Side-chain swaps in a minibinder for a beet SCP domain protein

The target is an SCP domain-containing protein from Beta vulgaris subsp. vulgaris.

Target sequence: MKLFVCLLCIIFSSSFLKSHAEDDQKQFLEAHNTVRAQVGVAPLVWNQTLASFAQQFADKVKQKCDNTMKSGGPYGENTAGGYAAFRIIDAVSQWVQQKENYDQQSNVCKNGKECKQYKQVVCKESKYIGCATILCGAGWPFVVCEYDPPCSG

Starting minibinder: MKKLKLVKSTTEGNATSLEFQDEENDATRVYIFRSGKKVGAQIIQRDKGYVSNAKDIKVEGNKLSVEDEWTKKTLTYEISDEDREKILKVIQ

Predicted starting complex, target first:
Amino acid sequence: MKLFVCLLCIIFSSSFLKSHAEDDQKQFLEAHNTVRAQVGVAPLVWNQTLASFAQQFADKVKQKCDNTMKSGGPYGENTAGGYAAFRIIDAVSQWVQQKENYDQQSNVCKNGKECKQYKQVVCKESKYIGCATILCGAGWPFVVCEYDPPCSG
Amino acid sequence: MKKLKLVKSTTEGNATSLEFQDEENDATRVYIFRSGKKVGAQIIQRDKGYVSNAKDIKVEGNKLSVEDEWTKKTLTYEISDEDREKILKVIQ
């Protein structure tokens, strides 16, 4: 009886976790592809290999909760961190905010400013995306997206 | 001066998060957060797609001030006496 009850709990937990992962996937795709459509760039397609890579990296980040960490992988990469109520849309908005530092005519960042996160979100070369979210410490979300091909500029 | 109202207080383990709403714009949130010794703030304006971390949290009378790390400008808000006390417990 105890083992049977534990098996049922495992089954429910597994199904519940799958549903949340699909909701996160949808949110990441919609947030990116809304912005990409506004600038006339083809939508990104979800890729599970990239998502698994993002998850493995996020798990490493969880140990120190240092949002300056880089995965060192071969993909384009955006990271974000926030407090308690930080959502997927907030992460993507933070990356897109760098648009004000972007010179569209020259395709470079304005003098000494950061724009690489925005360039990756709207990069024509990138076809695939995979992302992960984890909770650092007591409710500090960390978000990472991986892009393939990476944005070259 | 924009006035903030506390709309949610969450405590989980050694972390406390205070969520404030701009009284004139419910899409604007200001967060003040502590986790252990780490204290921080974040400004989110979802109707504008704006998210910025903030630091140098100060309370002087009924004024809450933070430095917006994106713009490097100090933002100042009016807060109630009750909310002032809650903020002080978080940032000390």

All structures and outcomes here are computed predictions, and none has been tested by experiment.

The first variant, V51→Q in the binder's fifth strand, is predicted to destabilize the complex severely. V51 rests against the target's helical residues D90 and Q94, and its backbone hydrogen-bonds to Q97. With glutamine, no reliable binding arrangement emerges. A compact, strand-favoring valine probably fits against this helix better than a longer polar chain.

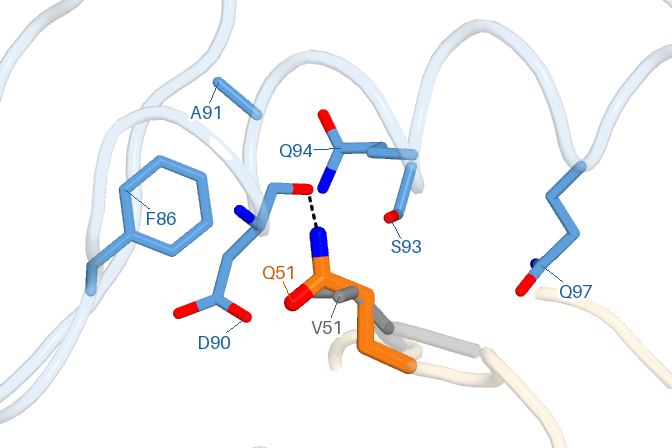
V51→Q near target D90, Q94 and Q97, with the old side chain gray, the new one orange and target residues blue. Here and below, any dashes link polar atoms that lie close in one sampled model; the description keeps to bonds found in a majority of the models.

E12→Q, in the first strand, leaves predicted stability essentially unchanged and is not kept. The glutamate only grazes target A138, and the glutamine grazes A138 and G139. With so little contact, the charge seems to matter little.

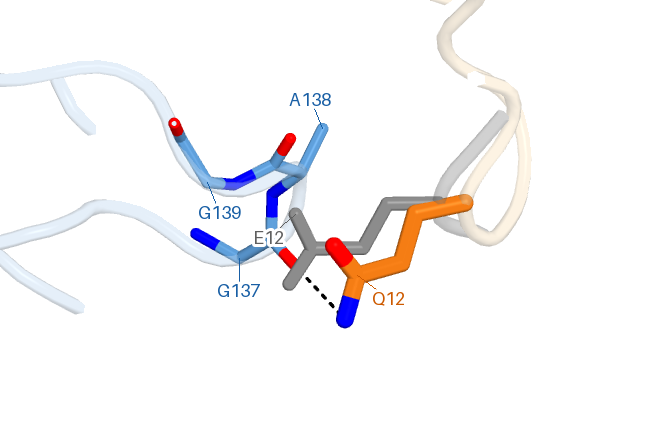
E12→Q near target G137, A138 and G139, with the old binder laid onto the new pose.

The loop swap R46→W is predicted to destabilize the complex greatly. R46 forms a salt bridge with target D90 and a hydrogen bond to the backbone of A85, while lying against the like-charged R87. Tryptophan cannot supply the salt bridge, a likely reason the variant finds no dependable placement.

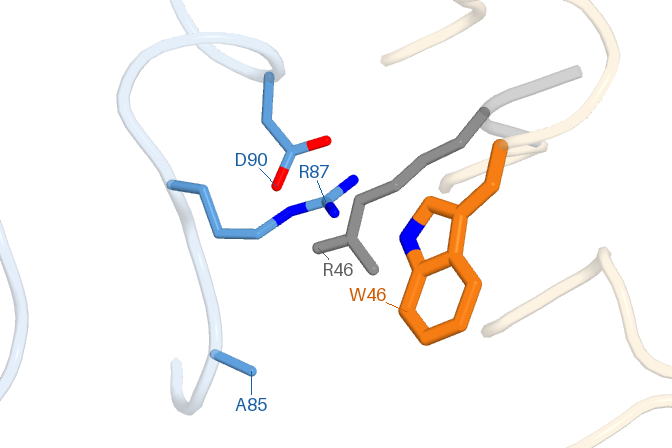
R46→W near target A85, R87 and D90.

With A41→E, in the fourth strand, the model predicts strong destabilization. The alanine merely brushes target Y83, yet the variant has no convincing docked position. So light a contact does not explain the loss, though the added bulk and charge may be hard to accommodate.

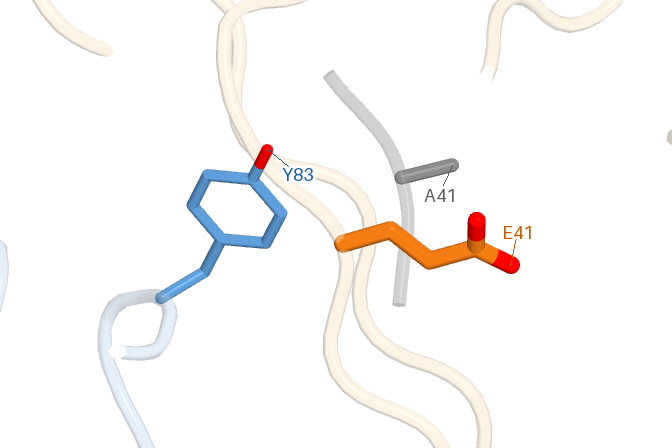
A41→E near target Y83, with the variant laid onto the earlier design's pose.

The paired swaps F33→I/R46→F are predicted to destabilize the complex heavily. F33, in the third strand, lies against target Y83 and W140, and R46 supplies the salt bridge to D90. The variant cannot be placed with confidence. Losing arginine again is a plausible cause, but the effects of the two swaps cannot be separated.

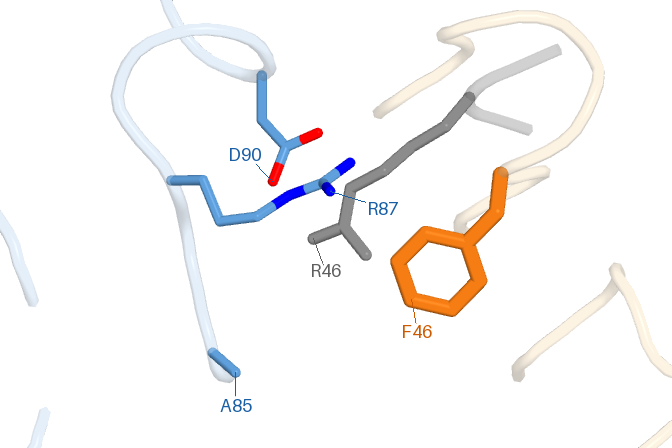
R46→F near target A85, R87 and D90.

A15→I, in the second strand, is predicted to destabilize the complex. Alanine touches target A138, and isoleucine reaches G139 as well. The wider contact brings no benefit, perhaps because a branched side chain crowds this stretch of small residues.

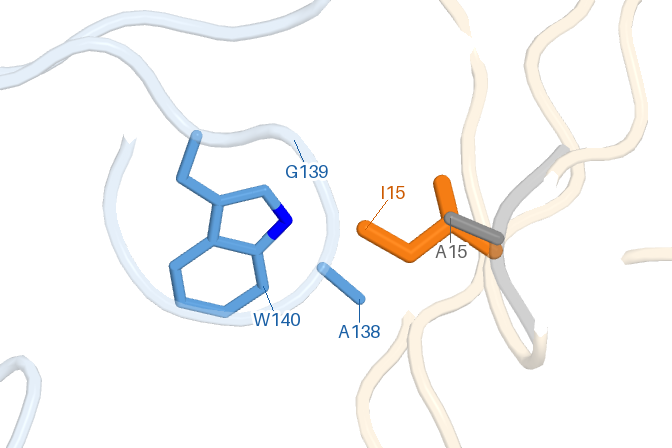
A15→I near target A138, G139 and W140.

F33→A is predicted to stabilize the complex, and this variant becomes the best design so far. Alanine keeps the contacts that phenylalanine made with target Y83 and W140. A methyl group is apparently enough here, and removing the ring may let the binder's sheet settle closer to those two aromatic side chains.

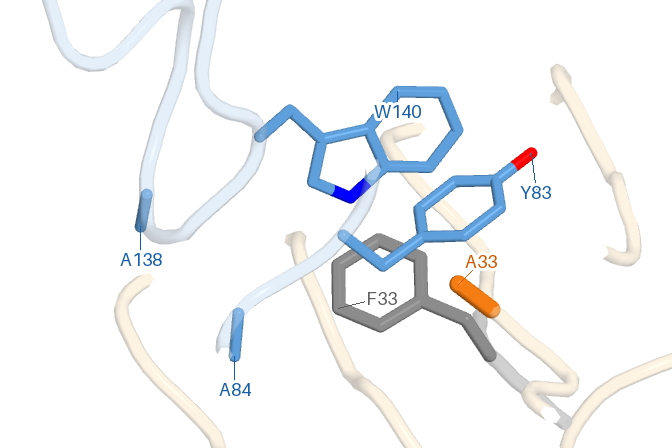
F33→A near target Y83 and W140.

Adding E19→D, in the second strand, stabilizes the modelled complex further, and the swap is carried forward. Glutamate skims target A85, and aspartate skims both A84 and A85. The larger changes are nearby: binder S17 now meets A84, while binder Y31 gains contact with F86 and a hydrogen bond to the backbone of A85. The shorter acid may give this target loop room to approach.

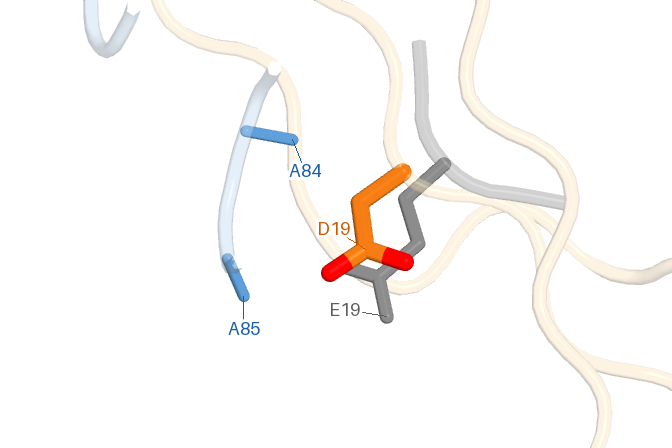
E19→D near target A84 and A85.

T71→S makes no appreciable difference to predicted stability and is dropped. Neither side chain at this binder loop position maintains contact with the target.

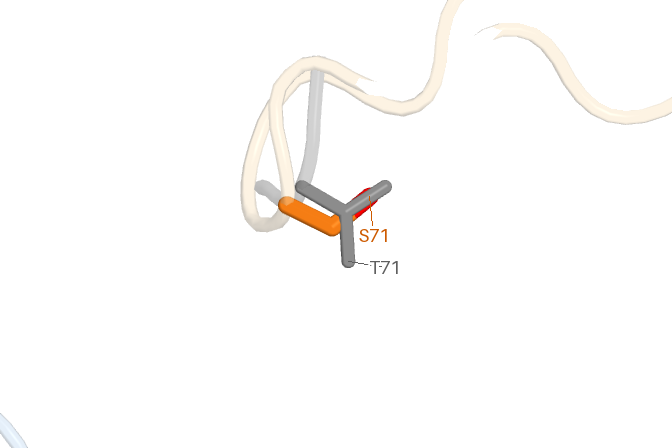
T71→S, with no target residue close enough to be drawn.

Strong destabilization is predicted for A33→M. Methionine still touches target Y83 and W140, but the contacts just gained by binder S17 and Y31 all disappear. This suggests that a larger residue at 33 props the surfaces apart, at a cost to its neighbors.

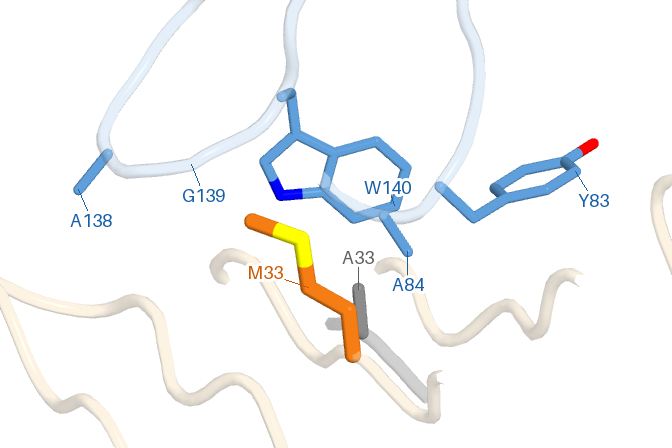
A33→M near target Y83, A84 and W140.

Together, T10→I/Y31→P are predicted to stabilize the complex, giving a new best design so far. In the first strand, isoleucine retains threonine's contact with target A138. In the third, proline keeps Y83 and A85 but gives up tyrosine's contacts with A84 and F86 and its hydrogen bond to A85. Binder D19, R29 and I44 close around A85, while binder A15 leaves A138. Proline usually suits strands poorly, yet its compactness may make room for the target loop. Isoleucine's nonpolar surface could also help, so neither swap can take the credit alone.

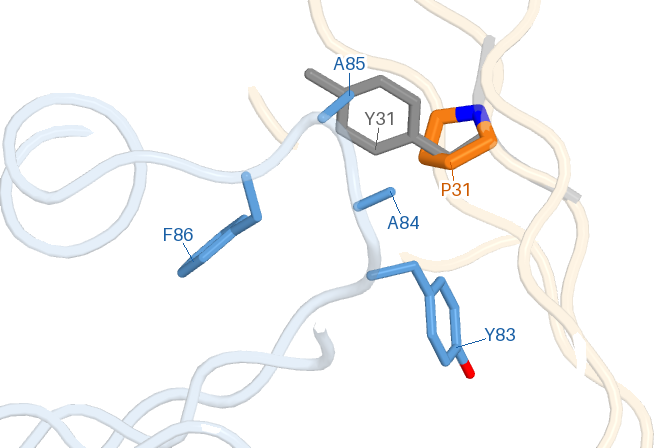
Y31→P near target Y83, A84, A85 and F86.

The variant S35→T/Q42→I is predicted to destabilize the complex. Threonine preserves serine's contact with target W140. Q42, in the fourth strand, lies against Y83 and F86 and hydrogen-bonds to the backbone of G81. Isoleucine keeps both aromatic contacts and adds G82, but cannot form that bond. The missing bond may be responsible, although threonine's extra bulk could contribute.

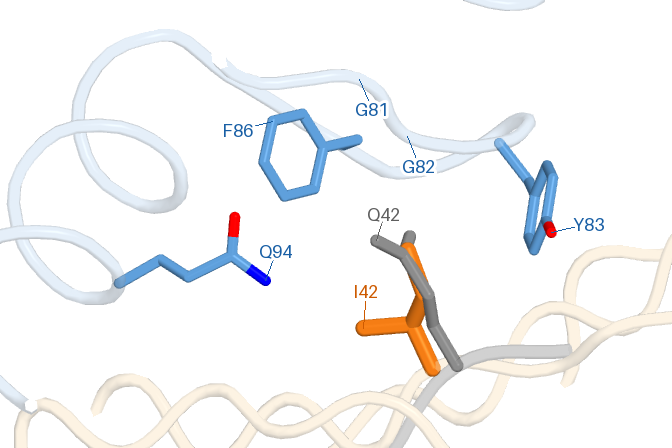
Q42→I near target G81, G82, Y83 and F86.

Predicted stability holds about level with S17→A/V39→L, and neither swap is retained. S17 hydrogen-bonds to the backbone of target A84 and touches A138, whereas alanine only brushes A84, G139 and W140. Binder D19 picks up A84, and binder P31 loses A85. Position 39 has no lasting target contact in either form. The serine's hydrogen bond appears dispensable in this combination.

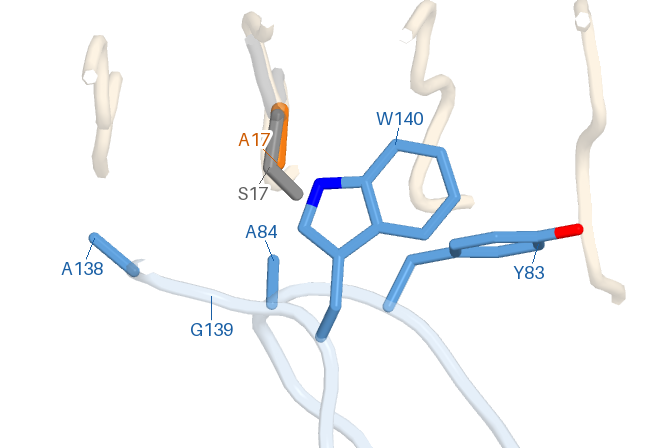
S17→A near target A84, A138, G139 and W140.

F20→L/V66→F neither stabilizes nor destabilizes the modelled complex to any clear degree. These positions, in the second and seventh strands, stay out of steady contact with the target, and the swaps are set aside.

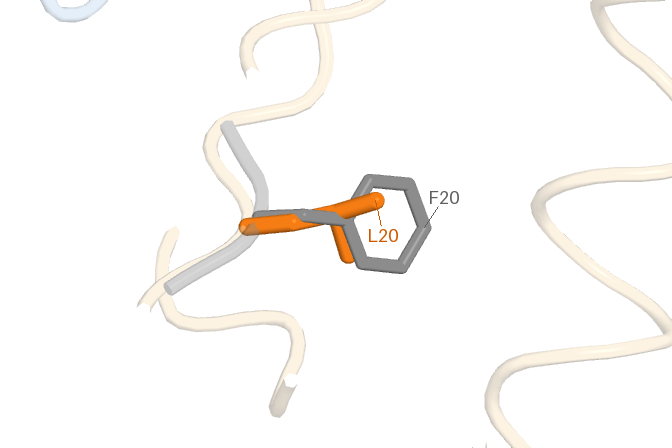
F20→L from the paired swap, with no target residue close enough to be drawn.

On its own, F20→L is also predicted to be neutral and is not adopted. Leucine makes no persistent target contact, and it seems an adequate hydrophobic substitute within the binder.

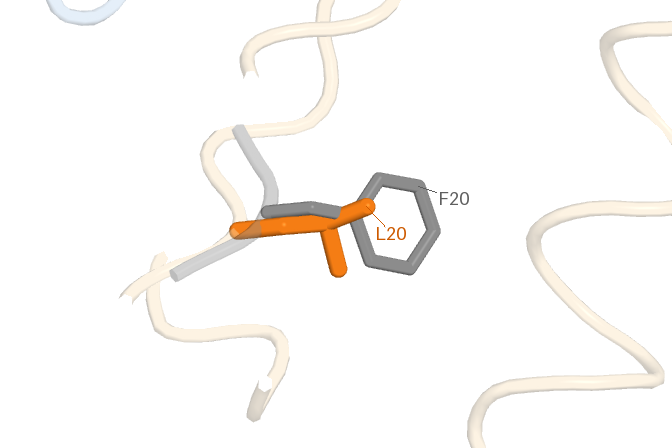
F20→L alone, with no target residue close enough to be drawn.

I44→W, in the fourth strand, destabilizes the complex in the prediction. Isoleucine spans target A85, F86 and D90, while tryptophan trades D90 for Y83. Binder D19 shifts from A85 to A84, and binder R29 and P31 both lose A85. The large ring probably disturbs the close fit around that alanine.

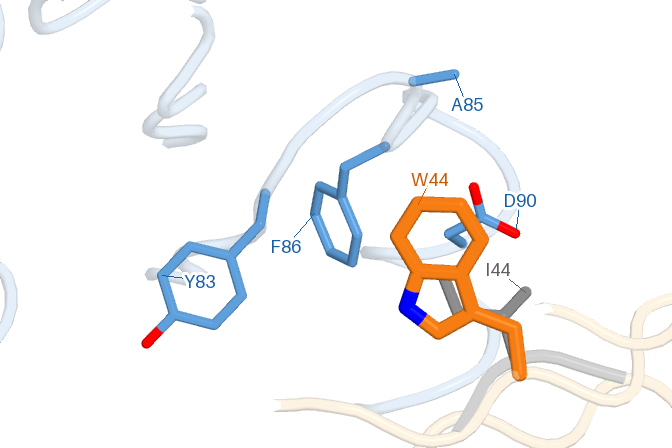
I44→W near target Y83, A85, F86 and D90.

For A33→R/Y50→F, the predicted destabilization is large. Arginine keeps target Y83 and W140 and adds hydrogen bonds to the backbones of G137 and A138. Binder Q42 gains G82, but binder S35 loses W140. Phenylalanine at 50 preserves tyrosine's contact with Q97. Crowding at 33 would agree with the methionine result, though the lost tyrosine hydroxyl may also count.

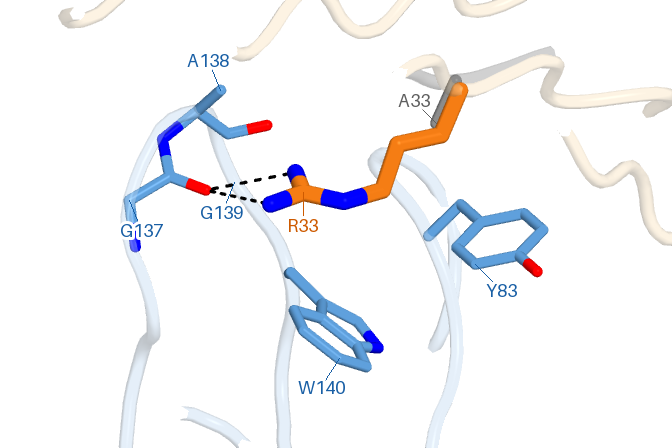
A33→R near target Y83, G137, A138 and W140.

E12→K/Q42→S is predicted to destabilize the complex sharply. In the best design so far, E12 lies against target G137 and A138 and hydrogen-bonds to the A138 backbone; lysine retains only the contact with A138. Serine at 42 loses the bond to G81 and the contact with F86, and scarcely reaches Y83. Binder P31 and I44 let go of A85, and binder R46 shifts from I89 toward D90, while binder W70 gains N101. Both swaps remove a hydrogen bond to the target backbone, so either could drive the loss.

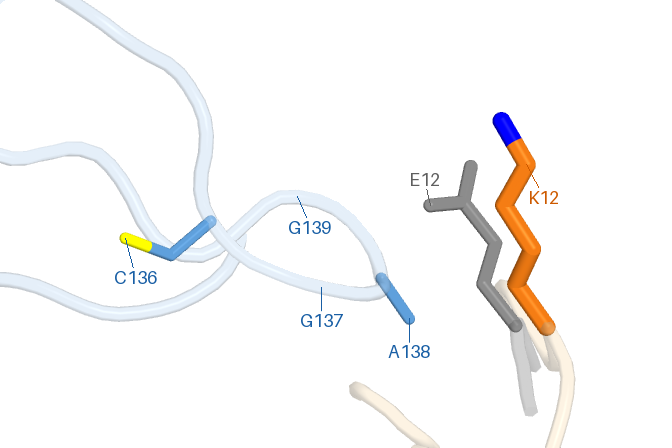
E12→K near target G137, A138 and G139.

The best design overall carries T10→I/E19→D/Y31→P/F33→A. Its interface is modelled with confidence, and its complex is predicted to be much more stable than the starting one.

Final minibinder: MKKLKLVKSITEGNATSLDFQDEENDATRVPIARSGKKVGAQIIQRDKGYVSNAKDIKVEGNKLSVEDEWTKKTLTYEISDEDREKILKVIQ

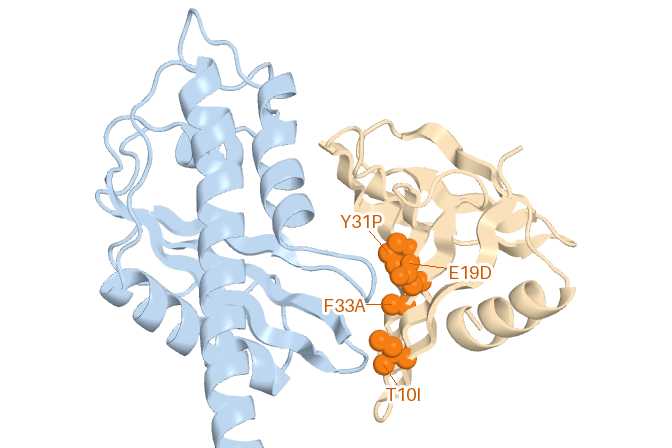
The final complex, with the target pale blue, the binder pale orange and side chains that differ from the start as orange spheres.

Against this target, the predictions favor a binder sheet with compact side chains facing the Y83–F86 loop and W140. That means alanine at binder position 33, aspartate at 19 and isoleucine rather than tryptophan at 44, with proline at 31 supported only alongside isoleucine at 10. Alanine is also preferred at 15 and 41. Along the target helix, the predictions favor arginine at binder position 46 to pair with D90 and valine at 51, while binder Y50 and W70 cover target Q97, Q98 and E100. Binder Q42 and E12 hydrogen-bond to the target backbone and seem worth keeping, though the evidence for this comes from paired swaps. The changes to avoid are added bulk at 15, 33 or 44, glutamate at 41, an aromatic residue at 46 and glutamine at 51.